# Editing a minibinder against a DUF2794 protein

An arginine on one of the target's helices offered a binder several kinds of partner in one residue: a positive charge, a long aliphatic stem and backbone atoms for hydrogen bonding. It belonged to a DUF2794 domain-containing protein from Alphaproteobacteria, and the binder was a helical miniprotein of 91 residues. All structures and binding outcomes here were predicted computationally, not measured.

Target: MGEVILLSGRRRRYRVVYFCRGELQQLLRLFSRHVECGEWLDYSIDTDERAAVFCVYRRAHDAPLYEIHKIGPEGHCSTHFLTIAGGSIIKRSQRIDSLLRMFEPPLQAVP

Starting binder: DDREQPKELLGIQIDMLEHMISMLRKVKSSGSPDAPEIKEIVKRRFKRLWDSFDRTLDDFKELGDDFESEEIKDAIRRVKRLMAYLRRLLQ

The two are predicted to dock like this:
Amino acid sequence: MGEVILLSGRRRRYRVVYFCRGELQQLLRLFSRHVECGEWLDYSIDTDERAAVFCVYRRAHDAPLYEIHKIGPEGHCSTHFLTIAGGSIIKRSQRIDSLLRMFEPPLQAVP
Amino acid sequence: DDREQPKELLGIQIDMLEHMISMLRKVKSSGSPDAPEIKEIVKRRFKRLWDSFDRTLDDFKELGDDFESEEIKDAIRRVKRLMAYLRRLLQ
Repeated sequence: MGEVILLSGRRRRYRVVYFCRGELQQLLRLFSRHVECGEWLDYSIDTDERAAVFCVYRRAHDAPLYEIHKIGPEGHCSTHFLTIAGGSIIKRSQRIDSLLRMFEPPLQAVP
Repeated sequence: DDREQPKELLGIQIDMLEHMISMLRKVKSSGSPDAPEIKEIVKRRFKRLWDSFDRTLDDFKELGDDFESEEIKDAIRRVKRLMAYLRRLLQ
């Protein structure tokens, strides 16, 4: 549950959806901020031919607090991202940075 | 290009190792009550990453010397150095 499973570099592996390095860096920075404030404890990443899923957890063995899905290109559908909470899609975007803005603190007024 | 995905994977492994090291350092410096649990989580993640890295090396071996550019060799060395450092932190 709290482990990352990466497929080998064999031919089947090249058809697997995965978070690219830039996407993963954004997810890990987000995770670190929430661990530091005590909200999250662990994450997992799972991949298959249709999607990559980054889950975050408050405690080991619990249901995830959030699932961040990258849905790969398939047919005429382009890559896009979803945030799922409580089994429901709560945000969609074609860009991961736009999706992850939901986790940013509210903007404060600037003098 | 077949070379882009294995190279991307090495970069991902580097980023994950750096993140695991950062987490252990922060948890130690903050005195977090979750520190033992986080350490066990990192140990499991490290073992999985090590197995993934071994498979990545096997895949490069099957592709031959043409796929081992200097950039790739540098990335492999960096993964090995990060793994050695993380192993010491986990002791």

The binder's first helix met that arginine, Arg21, and ran along the target to Glu36. Its second helix lay against the target strand carrying Leu41, Asp42 and Tyr43. Each variant was made from the incumbent, the best design so far, and compared with it.

## p.Met16Gln and p.Lys26His

If p.Met16Gln and p.Lys26His were made, binding would probably be compromised. On the first helix, Gln16 rested against target Leu24, which methionine had only grazed. His26 stayed beside target Glu36 but lost lysine's salt bridge. A mostly neutral histidine is a weak substitute for that charge, which may explain the loss.

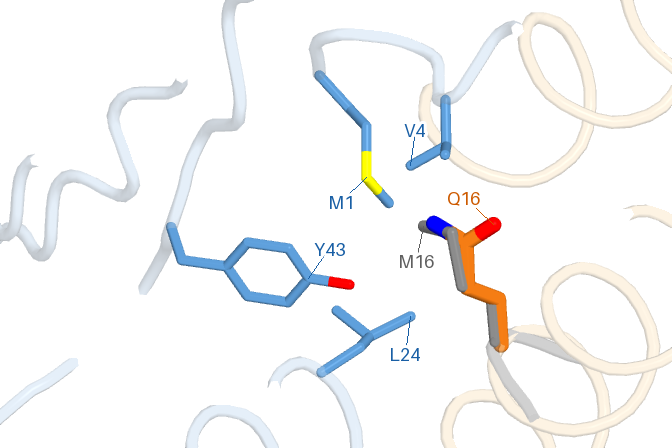
The binder's p.Met16Gln edit near target Leu24 and Tyr43, with the old side chain gray, the new one orange and target residues blue. Each close-up shows one of several predicted models, with close polar atoms joined by dashes; the text follows the consensus of the predictions, so the two can differ.

## p.Leu9Ile and p.Ile41Ala

Given p.Leu9Ile and p.Ile41Ala, the variant was expected to surpass the incumbent. Binder position 9 let go of target Leu6, while Ala41, on the second helix, kept target Asp42 but left target Leu41. The binder resettled, and its Glu37 gained a hydrogen bond to the backbone of target Ala60. Trimming may have allowed a better seating. Both edits were carried forward.

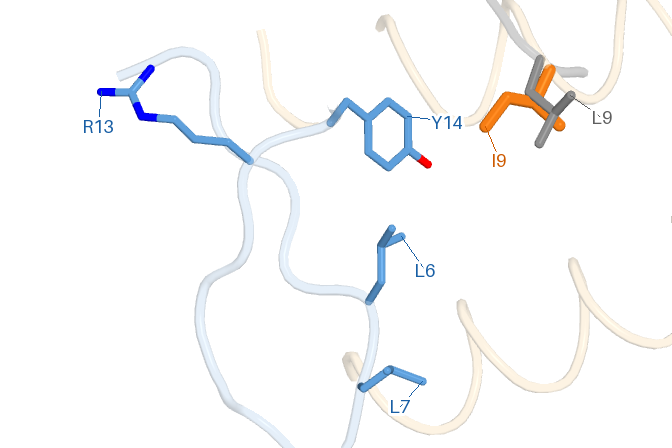
The p.Leu9Ile edit with target Leu6, Leu7, Arg13 and Tyr14.

## p.Arg45Tyr and p.Glu62Asp

With p.Arg45Tyr and p.Glu62Asp, the binder was predicted to underperform the incumbent badly. On the second helix, Tyr45 lay against target Tyr43 and Ser44 but gave up arginine's salt bridge to Asp42. Position 62 had hardly any contact to lose. Binder His19 also lost its hold on target Phe31 and the Leu28 backbone, suggesting that the disruption spread across the interface.

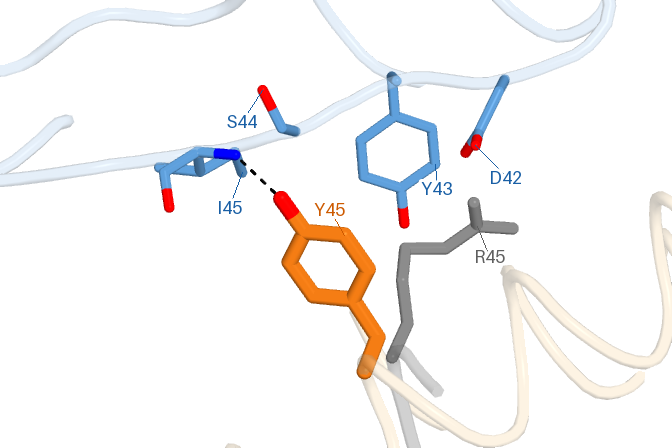
The p.Arg45Tyr edit with target Asp42, Tyr43 and Ser44.

## p.Asp1Glu and p.Glu8Trp

The predicted outcome for p.Asp1Glu and p.Glu8Trp, relative to the incumbent, was a loss. Binder position 1 made no lasting contact either way. Trp8 leaned on target Tyr18, which glutamate had only brushed, but the binder moved and its Met16 left target Leu24. The large ring may have bought one contact at the expense of others.

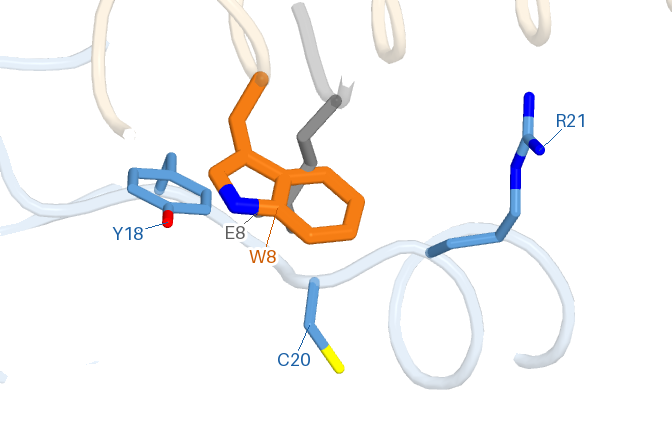
The p.Glu8Trp edit with target Tyr18, Cys20 and Arg21.

## p.Ile12Ala and p.Asp15Ser

Had p.Ile12Ala and p.Asp15Ser been adopted, binding would probably have suffered. Binder Ile12 had nestled against target Tyr18 and Arg21, while Asp15 paired with Arg21 and hydrogen-bonded to Gln25. The shorter replacements scarcely reached the target. New contacts elsewhere apparently could not repay the combined loss of hydrophobic surface and complementary charge.

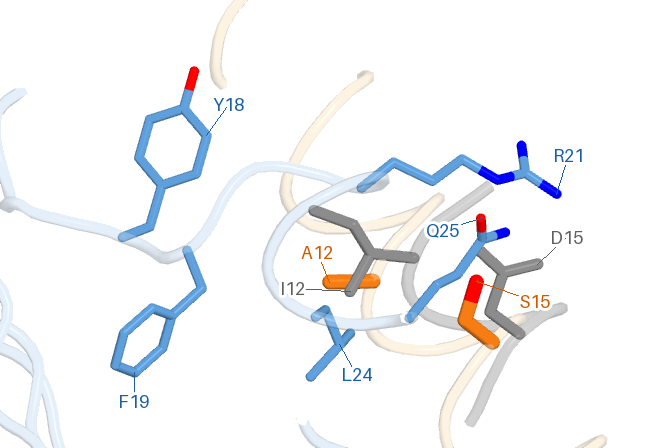
The p.Asp15Ser and p.Ile12Ala edits with target Tyr18, Arg21, Leu24 and Gln25.

## p.Glu8Gln and p.His19Phe

Given p.Glu8Gln and p.His19Phe, the variant was expected to fall far short of the incumbent. Gln8 gained a hydrogen bond to target Tyr18. Phe19, midway along the first helix, still touched target Leu28 and Phe31 and reached Tyr43, but lost histidine's hydrogen bonds to Ser32 and the Leu28 backbone. That spot seemed to need a ring with polar atoms.

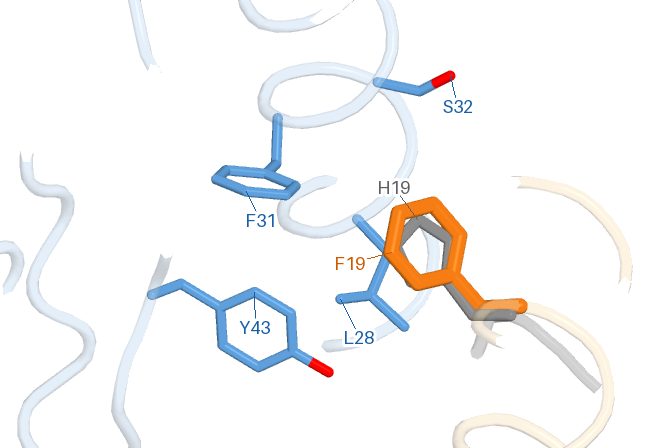
The p.His19Phe edit with target Leu28, Phe31, Ser32 and Tyr43.

## p.Ala41Ile and p.Leu63Val

Carrying p.Ala41Ile and p.Leu63Val, the binder was predicted to underperform the incumbent. Restoring isoleucine recovered contact with target Leu41, but binder Glu37 lost its bond to the Ala60 backbone. Val63 lost a faint contact with target Val4 and Leu6. The result was consistent with alanine suiting binder position 41 better than isoleucine, though the second edit clouded the comparison.

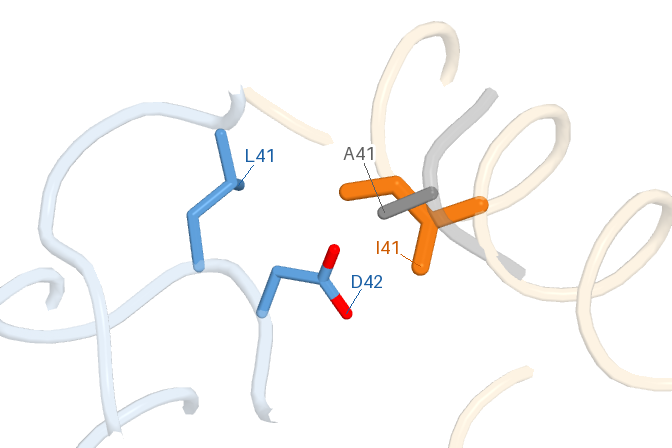
The p.Ala41Ile edit with target Leu41 and Asp42.

## p.Asp34Ser and p.Arg44Gln

For p.Asp34Ser and p.Arg44Gln, the computed outcome against the incumbent was a wash. On the second helix, position 34 lost contact with target Leu41, and position 44 lost its salt bridge to Asp42. Binder Arg45 still supplied a charge for that aspartate, which perhaps made Arg44 dispensable.

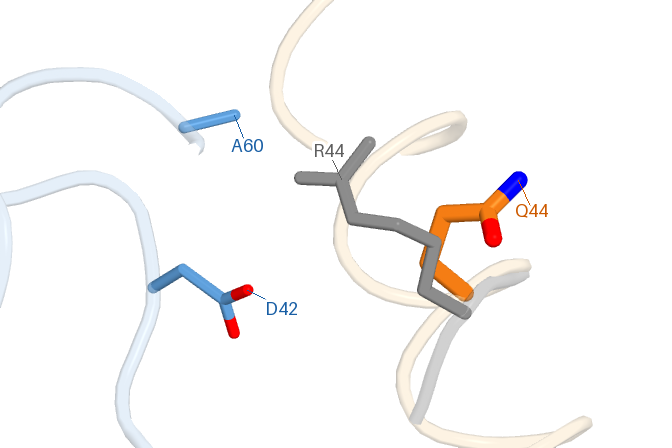
The p.Arg44Gln edit with target Asp42 and Ala60.

## p.Gln5Met and p.Leu63Ile

If p.Gln5Met and p.Leu63Ile were made, binding would probably be about unchanged. Met5 settled against target Tyr18 and Ile63 against target Leu6, firming up two glancing contacts. Extra hydrophobic contact at these margins brought no evident benefit.

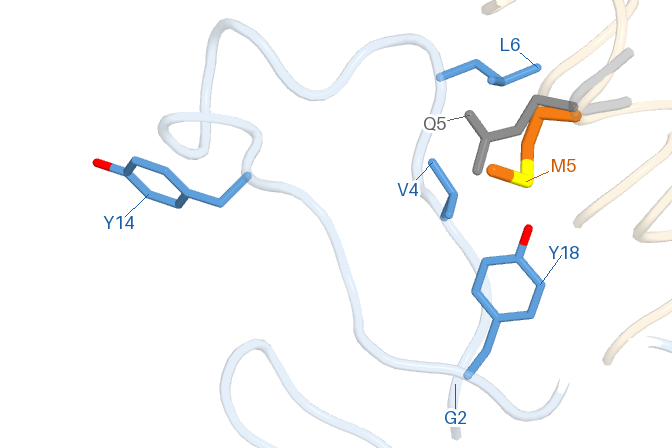
The p.Gln5Met edit with target Leu6, Tyr14 and Tyr18.

## p.Arg45Ile and p.Leu63Met

Given p.Arg45Ile and p.Leu63Met, the variant was expected to fall short of the incumbent. Ile45 kept contact with target Tyr43 but had no polar group to offer Asp42, and Met63 made no stable contact. Losing a partner for the target's carboxylate was a plausible cost.

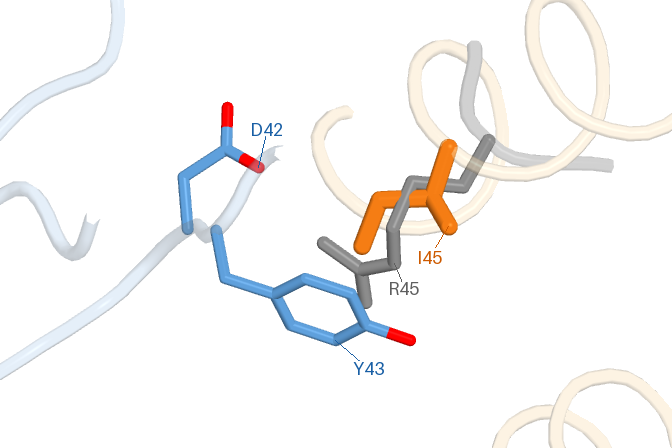
The p.Arg45Ile edit with target Asp42 and Tyr43.

## p.Gly11Trp and p.Ala41His

With p.Gly11Trp and p.Ala41His, the binder was predicted to perform like the incumbent. Trp11 lay against target Arg21, replacing glycine's backbone hydrogen bond. His41 touched target Leu41 and Ala60 and hydrogen-bonded to Asp42. Binder position 41 could therefore hold a larger residue, perhaps because this one was polar, though the two edits might have offset each other.

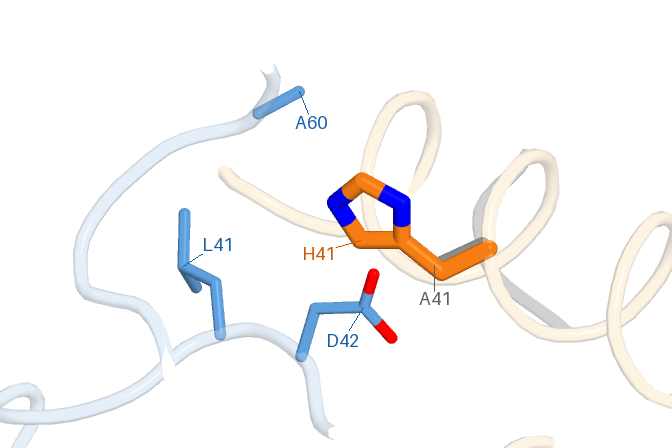
The p.Ala41His edit with target Leu41, Asp42 and Ala60.

## p.Arg45Tyr and p.Leu63Met

The predicted outcome for p.Arg45Tyr and p.Leu63Met was a heavy loss against the incumbent. Tyr45 touched target Met1 and Tyr43 and bonded to the latter's backbone, but the Asp42 salt bridge vanished, as did binder His19's bond to target Leu28. Met63 again found no steady partner. Since it had also accompanied Ile45, the steeper loss pointed to tyrosine, possibly through its rigid bulk.

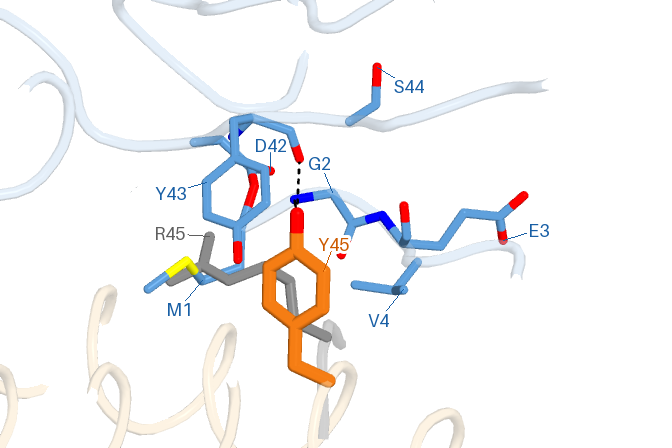
The p.Arg45Tyr edit with target Met1, Asp42, Tyr43 and Ser44.

## p.Arg45Gln and p.Asp59Arg

Were p.Arg45Gln and p.Asp59Arg made, binding would probably improve. Gln45 exchanged the salt bridge for a hydrogen bond to target Asp42 and stayed against Tyr43, suggesting that a flexible polar partner sufficed without a charge. Position 59 moved from skimming target Leu6 and Leu7 to skimming Tyr14 and Val16.

As the binder repositioned, its Gln5 bonded to the target's Val16 backbone, its Glu8 bonded to Tyr18, and its Ile38 met Val35. Binder Glu37 lost the Ala60 bond, which was evidently not essential. Neither edit could be credited alone, and both were carried forward.

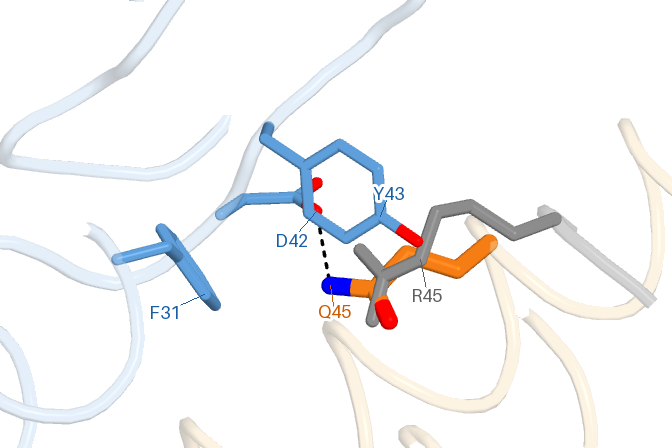
The p.Arg45Gln edit with target Phe31, Asp42 and Tyr43.

## p.Gln5Lys and p.Ile38Val

Given p.Gln5Lys and p.Ile38Val, the variant was expected to trail the new incumbent. Lys5 lost glutamine's hydrogen bond and close contact with target Val16, and only brushed Tyr18. Val38, one carbon smaller than isoleucine, loosened its contact with target Val35. Either loss could have mattered.

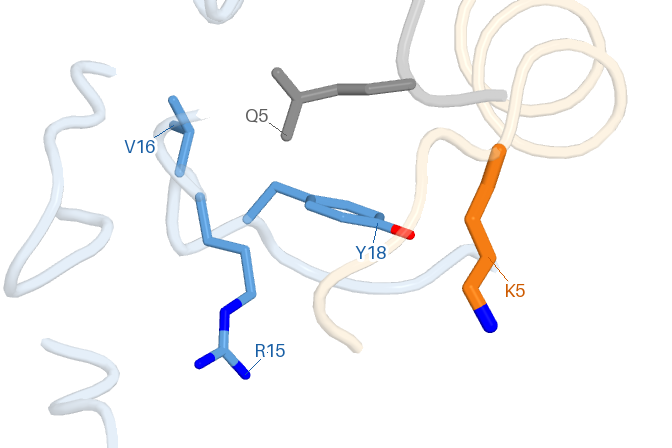
The p.Gln5Lys edit with target Arg15, Val16 and Tyr18.

## p.Asp2Glu and p.Glu8Asp

Bearing p.Asp2Glu and p.Glu8Asp, the binder was predicted to underperform the incumbent. Glu2, in the binder's opening loop, gained contact with target Arg11. Asp8 kept the hydrogen bond to target Tyr18 but no longer rested against it. That suggested nonpolar contact mattered here, although it had not sufficed with tryptophan.

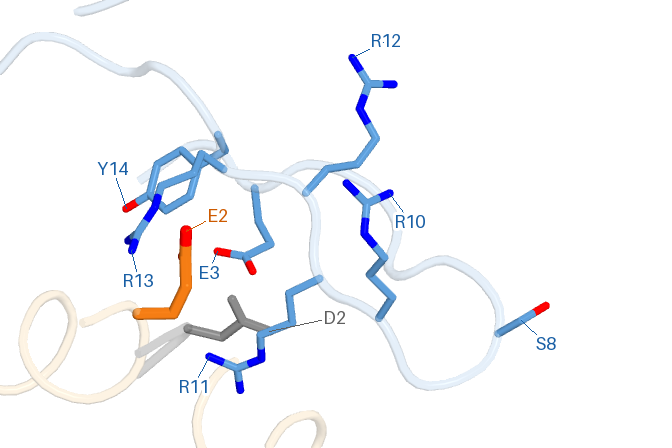
The p.Asp2Glu edit with target Arg10, Arg11 and Arg12.

## p.Glu8Ala and p.Glu62Phe

For p.Glu8Ala and p.Glu62Phe, the modelled outcome was a draw with the incumbent. Ala8 rested against target Tyr18 without a hydrogen bond, and binder position 62 remained unengaged. Binder Asp15 regained a bond to target Gln25. Taken with the aspartate variant, this hinted that a close fit to Tyr18 counted for more than hydrogen bonding to it.

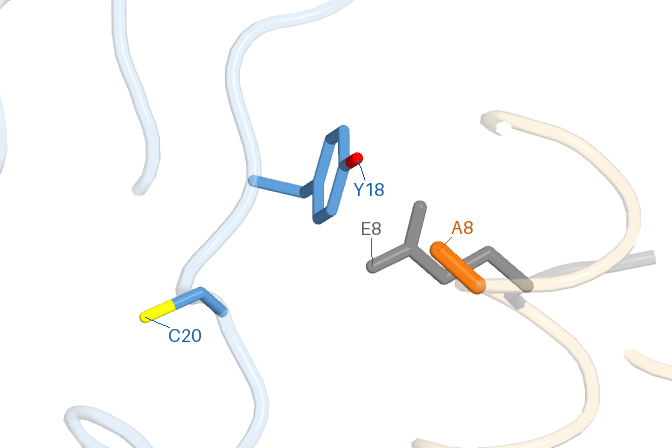
The p.Glu8Ala edit with target Tyr18 and Cys20.

## p.Glu8Met and p.His19Asp

If p.Glu8Met and p.His19Asp were made, binding would probably be severely compromised. The complex could not be modelled reliably, so the new contacts were unknown. Binder position 8 had tolerated alanine, which cast more suspicion on Asp19. It would have put a short, charged side chain where histidine's ring met target Leu28 and Phe31.

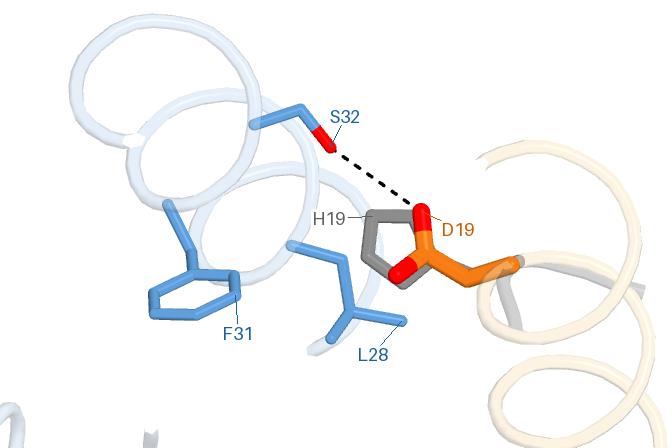
The p.His19Asp edit with target Leu28, Phe31 and Ser32.

## p.Glu4Asn and p.Met23Tyr

Given p.Glu4Asn and p.Met23Tyr, the variant was expected to fall far below the incumbent. Binder position 4 had no regular partner before or after. Met23 had fitted against target Ser32 and Val35, whereas Tyr23 met Phe31 and Val35 and bonded to the Leu41 backbone. Binder Ile38 switched from target Val35 to Leu41. The added contacts did not explain the drop, though the ring may have crowded the two binder helices.

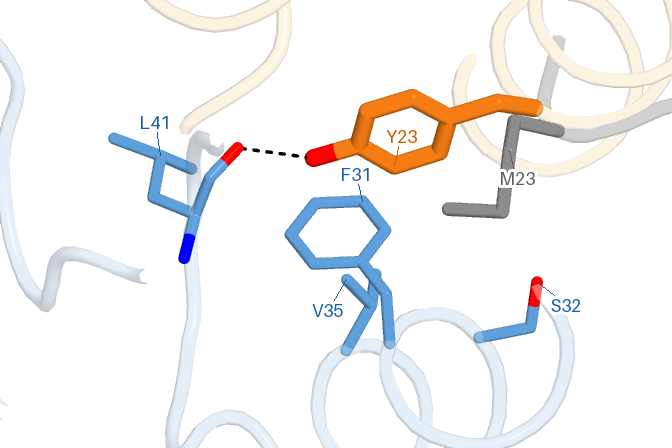
The p.Met23Tyr edit with target Phe31, Ser32, Val35 and Leu41.

## The final design

The best design combined p.Leu9Ile, p.Ile41Ala, p.Arg45Gln and p.Asp59Arg. It was predicted to bind far better than the starting binder, with a confidently modelled interface.

Final binder: DDREQPKEILGIQIDMLEHMISMLRKVKSSGSPDAPEIKEAVKRQFKRLWDSFDRTLDRFKELGDDFESEEIKDAIRRVKRLMAYLRRLLQ

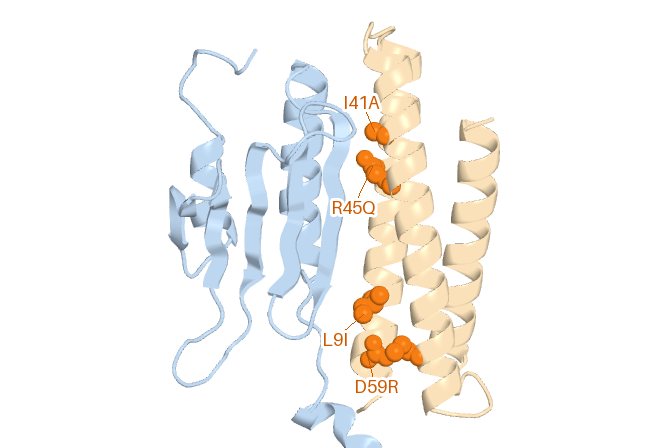
The whole final complex, with the target pale blue, the binder pale orange and side chains that differ from the start as orange spheres.

## What this target wants from a binder

Because edits came in pairs, these preferences remain inferences. On the binder's first helix, the predictions favored histidine at position 19, combining a ring against target Leu28 and Phe31 with hydrogen bonds to Ser32 and the Leu28 backbone. Around it, they favored hydrophobic Ile12 and Met16 against target Leu24, flexible Met23 against Val35, acidic Asp15 opposite Arg21 and basic Lys26 opposite Glu36. Near target Val16 and Tyr18, binder Gln5 and either glutamate or alanine at position 8 served well.

On the second helix, they favored a flexible hydrogen-bond donor at position 45, facing target Asp42 and Tyr43, with glutamine in the best design. Binder Arg44 and Arg48 supplied positive charge to Asp42, though Arg44 had appeared dispensable while Arg45 was present. Alanine or histidine suited binder position 41, and Ile38 covered target Val35.

The predictions argued most strongly against phenylalanine or aspartate at binder position 19 and tyrosine at 23 or 45. They also discouraged shortening Ile12 and Asp15 together, and adding hydrophobic bulk at the expense of a well-placed polar partner.